Nanobody variants against an Lrp/AsnC family regulator

The target is an Lrp/AsnC family transcriptional regulator from a Candidatus Bathyarchaeota archaeon.

Target sequence: MTYGCVLINVSNGKVAQVLEKVKKIDGVIDAFECFGRFDIVVLIQTSDISELAMLTAEINSIDGVDKTETLVAS

Starting nanobody, numbered sequentially along the chain: QVQLVESGGGMVQPGGSLRLSCAASGFSISDYIMSWVRRAPGKGPEWVSTIMDEDDITNYADSVKGRFTISRDNAKNTLYLQMNSLKPEDTALYYCAALSLTYLSFHWGQGTQVTVSS

All structures and changes in binding described here are computed predictions, not laboratory measurements.

Problem: What does Leu104Tyr/Phe106Leu, in the binder's CDR3 loop, do to the starting design?

Solution: Predicted affinity falls sharply. Leu104 originally rests against target Phe38, while Phe106 lies among target Tyr3, Gly4, Cys5, Leu43, Leu71 and Ala73. The mutant cannot be placed reliably on the target, and either mutation could be responsible.

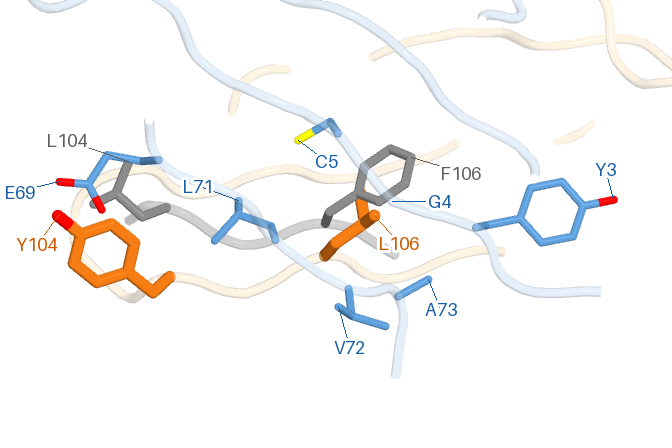
Leu104Tyr/Phe106Leu, with old side chains in gray and new ones in orange, near target Tyr3, Cys5, Glu69 and Leu71 in blue. The close-ups each come from a single predicted structure, whose polar contacts are dashed; the discussion ignores those that don't recur across predictions.

Problem: What happens with Leu104Tyr alone?

Solution: This mutant is also far less likely to bind, by the model. Its position is uncertain even with Phe106 intact, so the space beside target Phe38 may not suit a large ring with a polar tip.

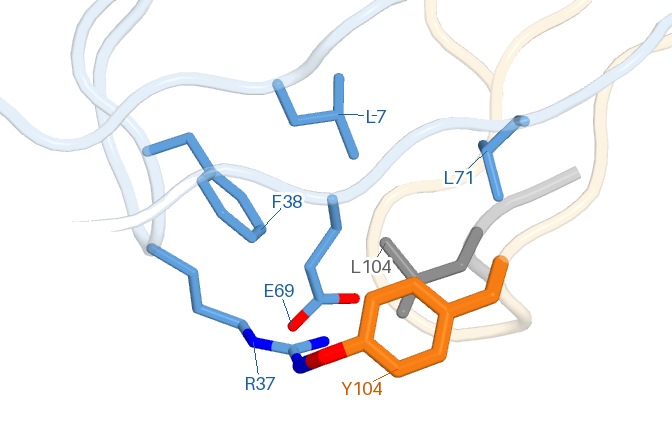
Leu104Tyr beside target Leu7, Arg37, Phe38 and Glu69.

Problem: How does Leu104Ile fare, exchanging leucine for its isomer?

Solution: It is a large predicted loss, again without a dependable binding geometry. Isoleucine is just as hydrophobic but branches closer to the backbone, which suggests that shape matters next to target Phe38.

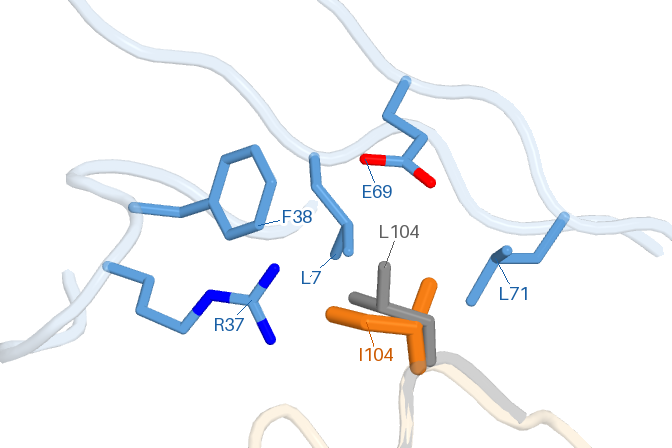
Leu104Ile beside target Leu7, Phe38 and Leu71.

Problem: What follows from enlarging a CDR3 ring with Phe106Trp?

Solution: The mutation is expected to hurt badly. Phe106 fits against the target's strands and makes a backbone-to-backbone hydrogen bond with target Ser74. Tryptophan yields no trustworthy complex, perhaps because its double ring cannot occupy the same space.

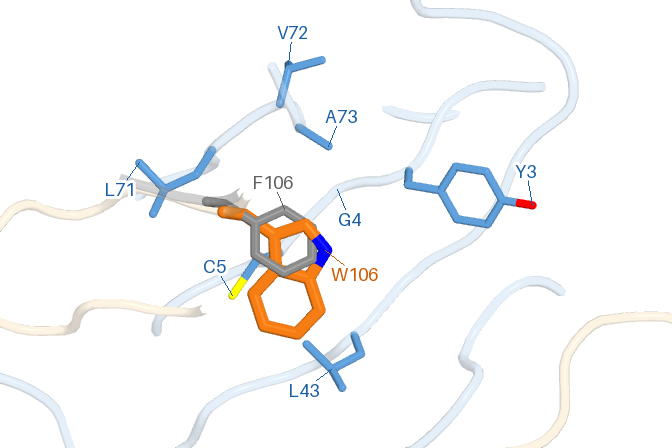
Phe106Trp, overlaid on the starting pose, among target Tyr3, Cys5, Leu43 and Leu71.

Problem: What about the flanking positions, with Ser105Arg/His107Pro?

Solution: Predicted affinity drops steeply. In the starting design, Ser105 only grazes target Leu71 and His107 hydrogen-bonds to target Ser74; the mutant's placement is unresolved. Proline could distort the backbone next to Phe106, but its effect cannot be separated from the arginine's.

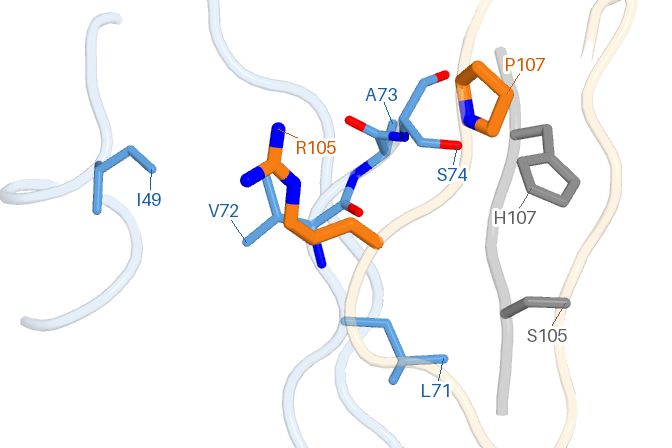
Ser105Arg/His107Pro, overlaid on the starting pose, near target Leu71 and Ser74.

Problem: What does shortening a CDR3 side chain with Leu99Val do?

Solution: It brings a large predicted gain, and the mutant becomes the current lead. Leucine touches target Cys5 and Val41, whereas valine keeps only Cys5. Elsewhere, binder Thr50 now meets target Phe32, binder Met52 meets target Cys34, and the backbone of binder Leu101 hydrogen-bonds to target Arg37. The smaller residue may let the surrounding loops settle closer.

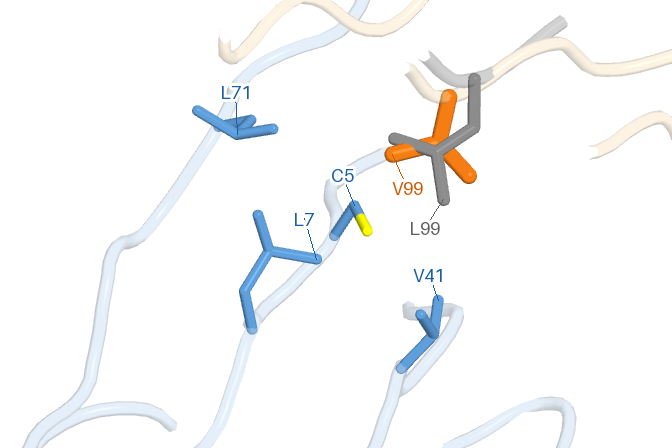
Leu99Val facing target Cys5, Leu7 and Val41.

Problem: How does the current lead respond to Glu54Arg/Leu101Glu, in CDR2 and CDR3?

Solution: Predicted affinity rises, and both mutations join Val99 in the current lead. Glu54 has no stable contact, and Arg54 merely brushes target Phe35 and Gly36. Position 101 leaves target Leu7 and Cys34 for Gly36 and Phe38, adding hydrogen bonds to the backbone of target Arg37 and Phe38. Binder Leu104 also reaches target Glu69. A carboxylate suits a loop's exposed NH groups, though neither mutation can take sole credit.

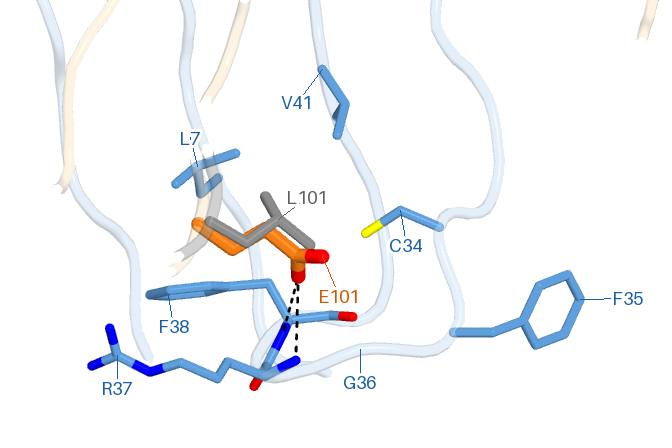
Leu101Glu beside target Cys34, Gly36, Arg37 and Phe38.

Problem: What is the effect of placing a charge in CDR2 with Met52Lys?

Solution: It is expected to reduce affinity greatly. Methionine lies against target Phe32 and Cys34. Lysine keeps Cys34 and hydrogen-bonds to the backbone of target Glu33, but gives up Phe32. Neither that bond nor a new contact between binder Val37 and target Ile29 appears to repay the lost hydrophobic packing.

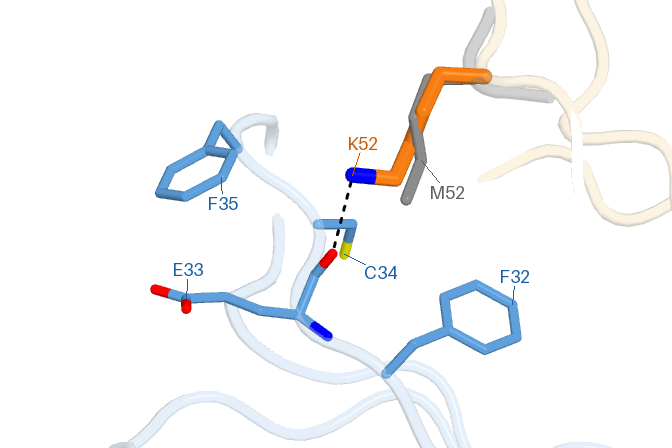
Met52Lys near target Phe32, Glu33 and Cys34.

Problem: With Arg54 and Glu101 in place, what does the reversal Val99Leu do?

Solution: The predicted loss is large. Leucine adds target Leu7 and Val41 to its Cys5 contact, yet binder Met52 loses target Phe32, and Glu101 loses its bond to the target's Arg37 backbone and its packing against Phe38. Extra bulk here seems to cost a better fit elsewhere.

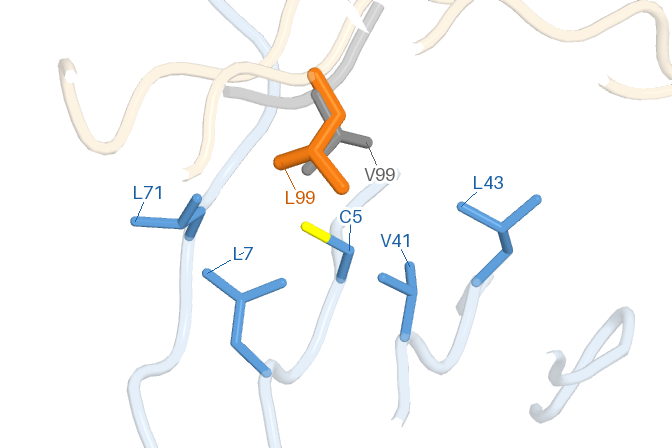
Val99Leu facing target Cys5, Leu7 and Val41.

Problem: How does a smaller, polar residue fare in Leu104Thr?

Solution: By the model, binding becomes much less likely. Leucine sits against target Phe38 and Glu69, which threonine only skims. Binder Val99 picks up target Val41, but framework Arg39 loses its hydrogen bond to target Gln45, and Met52 parts from target Phe32. Taken with tyrosine and isoleucine, this points to a need for leucine's particular reach and shape.

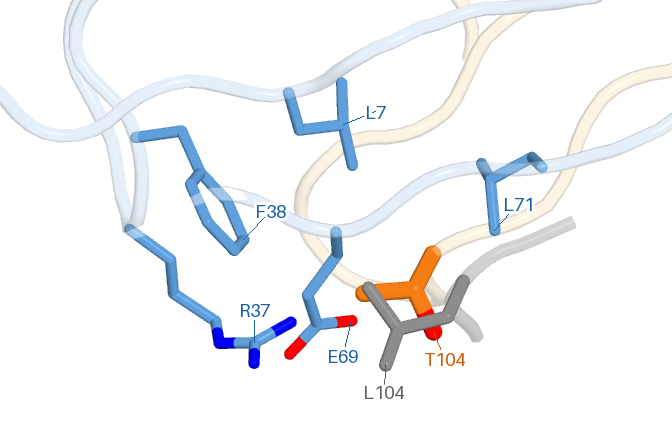
Leu104Thr near target Arg37, Phe38 and Glu69.

Problem: What comes of putting an aromatic ring into CDR3 with Glu101Tyr?

Solution: Predicted affinity falls a long way. Tyrosine contacts target Cys34, Gly36 and Phe38 and bonds to the backbone of target Phe35, but glutamate's hydrogen bonds with target Arg37 and Phe38 disappear. Covering this loop is apparently no substitute for those bonds.

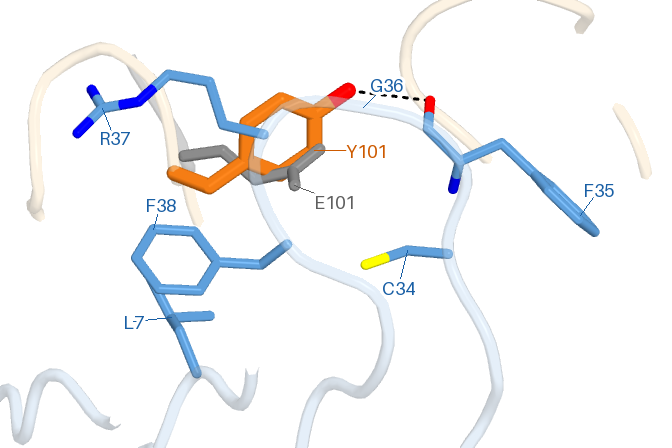
Glu101Tyr beside target Cys34, Phe35, Arg37 and Phe38.

Problem: What if CDR3 takes a pair of threonines, Val99Thr/Phe106Thr?

Solution: The pair is expected to hurt severely, and no reliable arrangement emerges. Thr99 adds a hydroxyl where valine meets target Cys5, and Thr106 removes the ring that covers the target's strands. Either could weaken this largely hydrophobic contact.

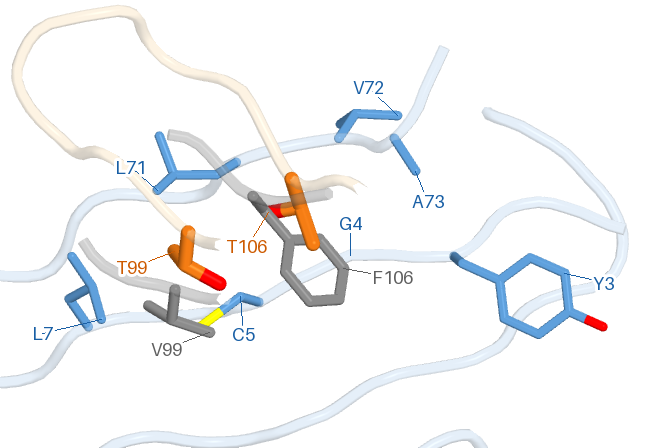
Val99Thr/Phe106Thr near target Tyr3, Cys5, Leu7 and Leu71.

Problem: What does exchanging acid for amide in Glu101Gln do?

Solution: It is expected to enhance affinity, and this mutant becomes the current lead. Glutamine gives up packing against target Gly36 and Phe38, but keeps the hydrogen bonds with Arg37 and Phe38 and adds one to the backbone of target Phe35. Binder Arg54 now rests on target Gly36. An amide both donates and accepts hydrogen bonds, which probably matches this backbone better than a carboxylate that only accepts.

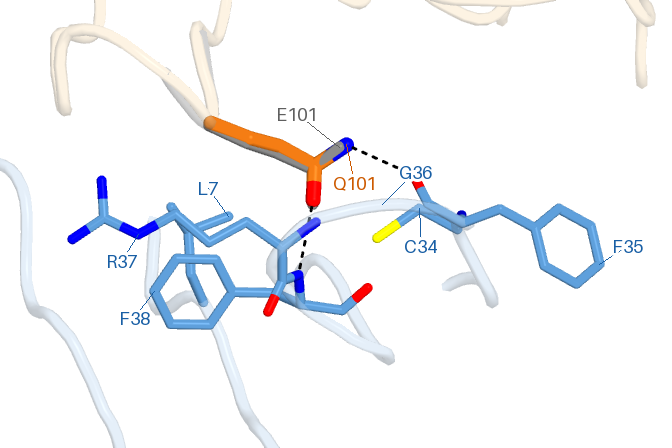
Glu101Gln beside target Phe35, Gly36, Arg37 and Phe38.

Problem: How does the CDR2 pair Met52Val/Arg54Phe compare?

Solution: It is a predicted loss. Met52 and Arg54 lean on target Phe32 and Gly36, respectively, while their replacements scarcely reach target Glu33 and Phe35. Framework Trp47 gains target Phe32, but Arg39 loses its bond to target Gln45. Methionine's absence may matter, as with lysine, although this mutant does not isolate it.

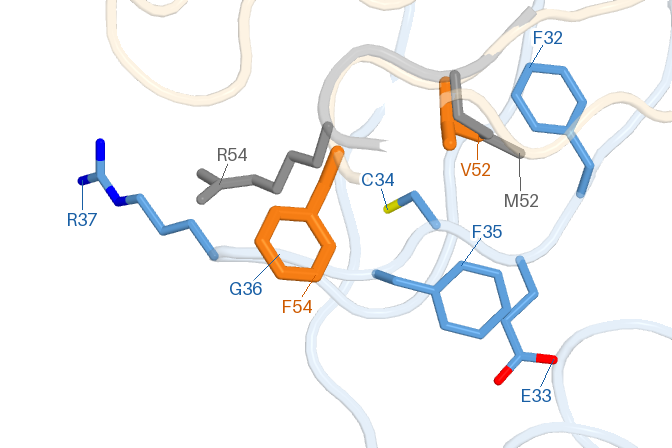
Met52Val/Arg54Phe near target Phe32, Glu33, Phe35 and Gly36.

Problem: What happens at the end of CDR3 with His107Ser?

Solution: The mutant is far less likely to bind, by the model. Histidine's hydrogen bond to target Ser74 goes, and serine finds no lasting partner. The backbone bond between Phe106 and target Ser74 also vanishes, as does Arg54's contact with target Gly36. Histidine may therefore help hold its neighbour in register.

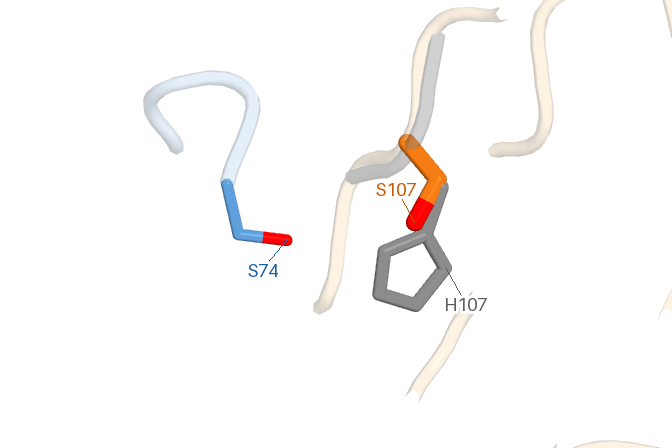
His107Ser next to target Ser74.

Problem: What does the CDR3 combination Gln101Met/Phe106Tyr do?

Solution: Predicted affinity plunges, and the complex is too uncertain to read. Methionine cannot reproduce glutamine's side-chain bonds to the target loop, and tyrosine adds a hydroxyl to the ring facing the target's strands. Either or both may be at fault.

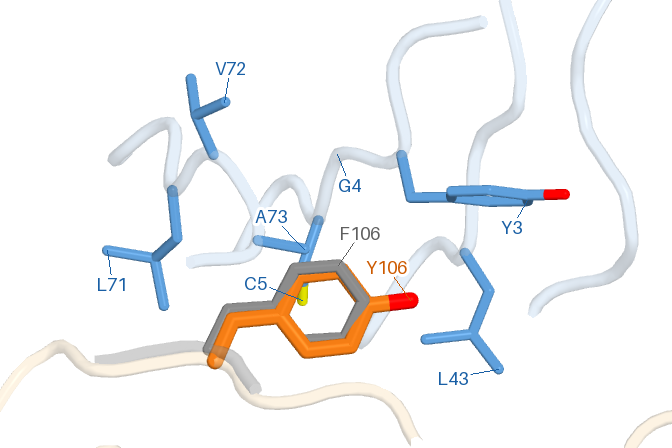
Phe106Tyr from the double mutant, near target Tyr3, Cys5 and Leu43.

Problem: And what of Phe106Tyr with Gln101 retained?

Solution: This too is a large predicted loss, which the contacts do not explain. Tyrosine keeps all of phenylalanine's partners, adding target Val72 and a further backbone hydrogen bond to target Ser74. The cost of burying a hydroxyl is one possibility.

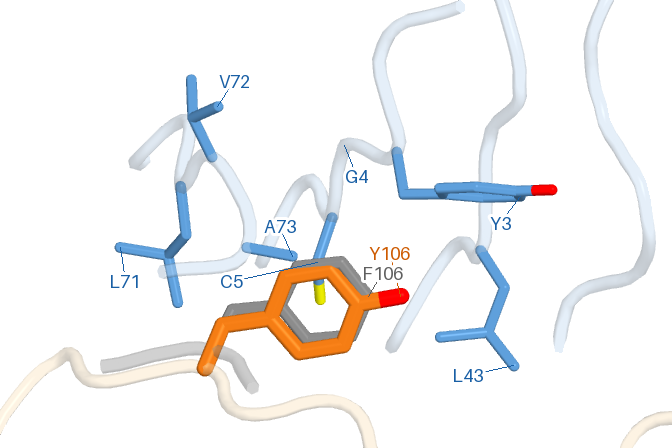
Phe106Tyr among target Tyr3, Cys5, Leu43, Leu71 and Val72.

Problem: What does removing a CDR2 charge with Arg54Leu do?

Solution: Predicted affinity is essentially unchanged, and the current lead keeps arginine. Leucine rests on target Phe35 instead of Gly36, so the positive charge seems dispensable here.

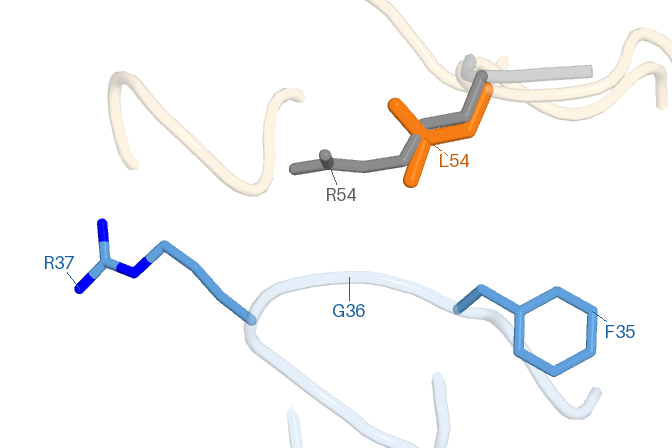
Arg54Leu near target Phe35, Gly36 and Arg37.

The best design overall carries Glu54Arg/Leu99Val/Leu101Gln and is, by the model, far more likely to bind than the start, with a confidently predicted interface.

Final sequence: QVQLVESGGGMVQPGGSLRLSCAASGFSISDYIMSWVRRAPGKGPEWVSTIMDRDDITNYADSVKGRFTISRDNAKNTLYLQMNSLKPEDTALYYCAAVSQTYLSFHWGQGTQVTVSS

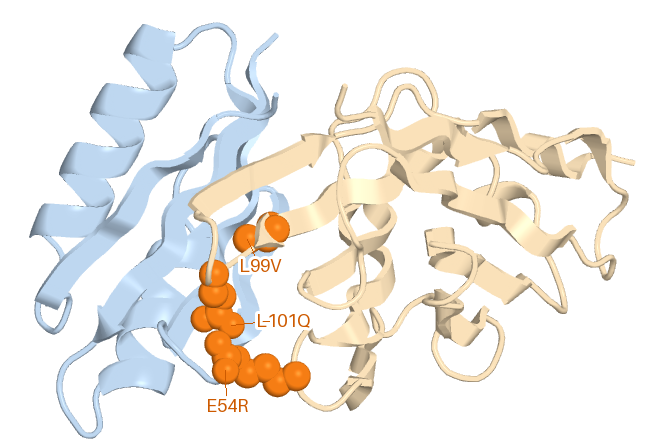
The final complex, with the target in pale blue, the binder in pale orange and side chains that differ from the start as orange spheres.

What does this target want from a binder? The predictions favor a CDR3 with closely fitted hydrophobic residues: phenylalanine at 106 against the target's strands, leucine at 104 beside target Arg37, Phe38 and Glu69, and a compact valine at 99 over target Cys5. They favor polar partners on either side, with glutamine at 101 bonding to the backbone of target Phe35, Arg37 and Phe38, and histidine at 107 bonding to target Ser74.

Outside CDR3, they favor methionine at 52, which joins binder Ile33 and Thr50 around target Phe32, while position 54 accepts arginine or leucine. Framework Arg39, Pro45, Trp47 and Trp108 meet a patch formed by target Tyr3, Ile29, Asp30 and Gln45, though no mutant tests them.

The predictions argue against extra bulk at 99, lysine at 52, tyrosine at 101, serine at 107, and even conservative replacements at 104 and 106. A side chain that touches more of the target can still lower predicted affinity, so each mutation is best judged across the whole interface.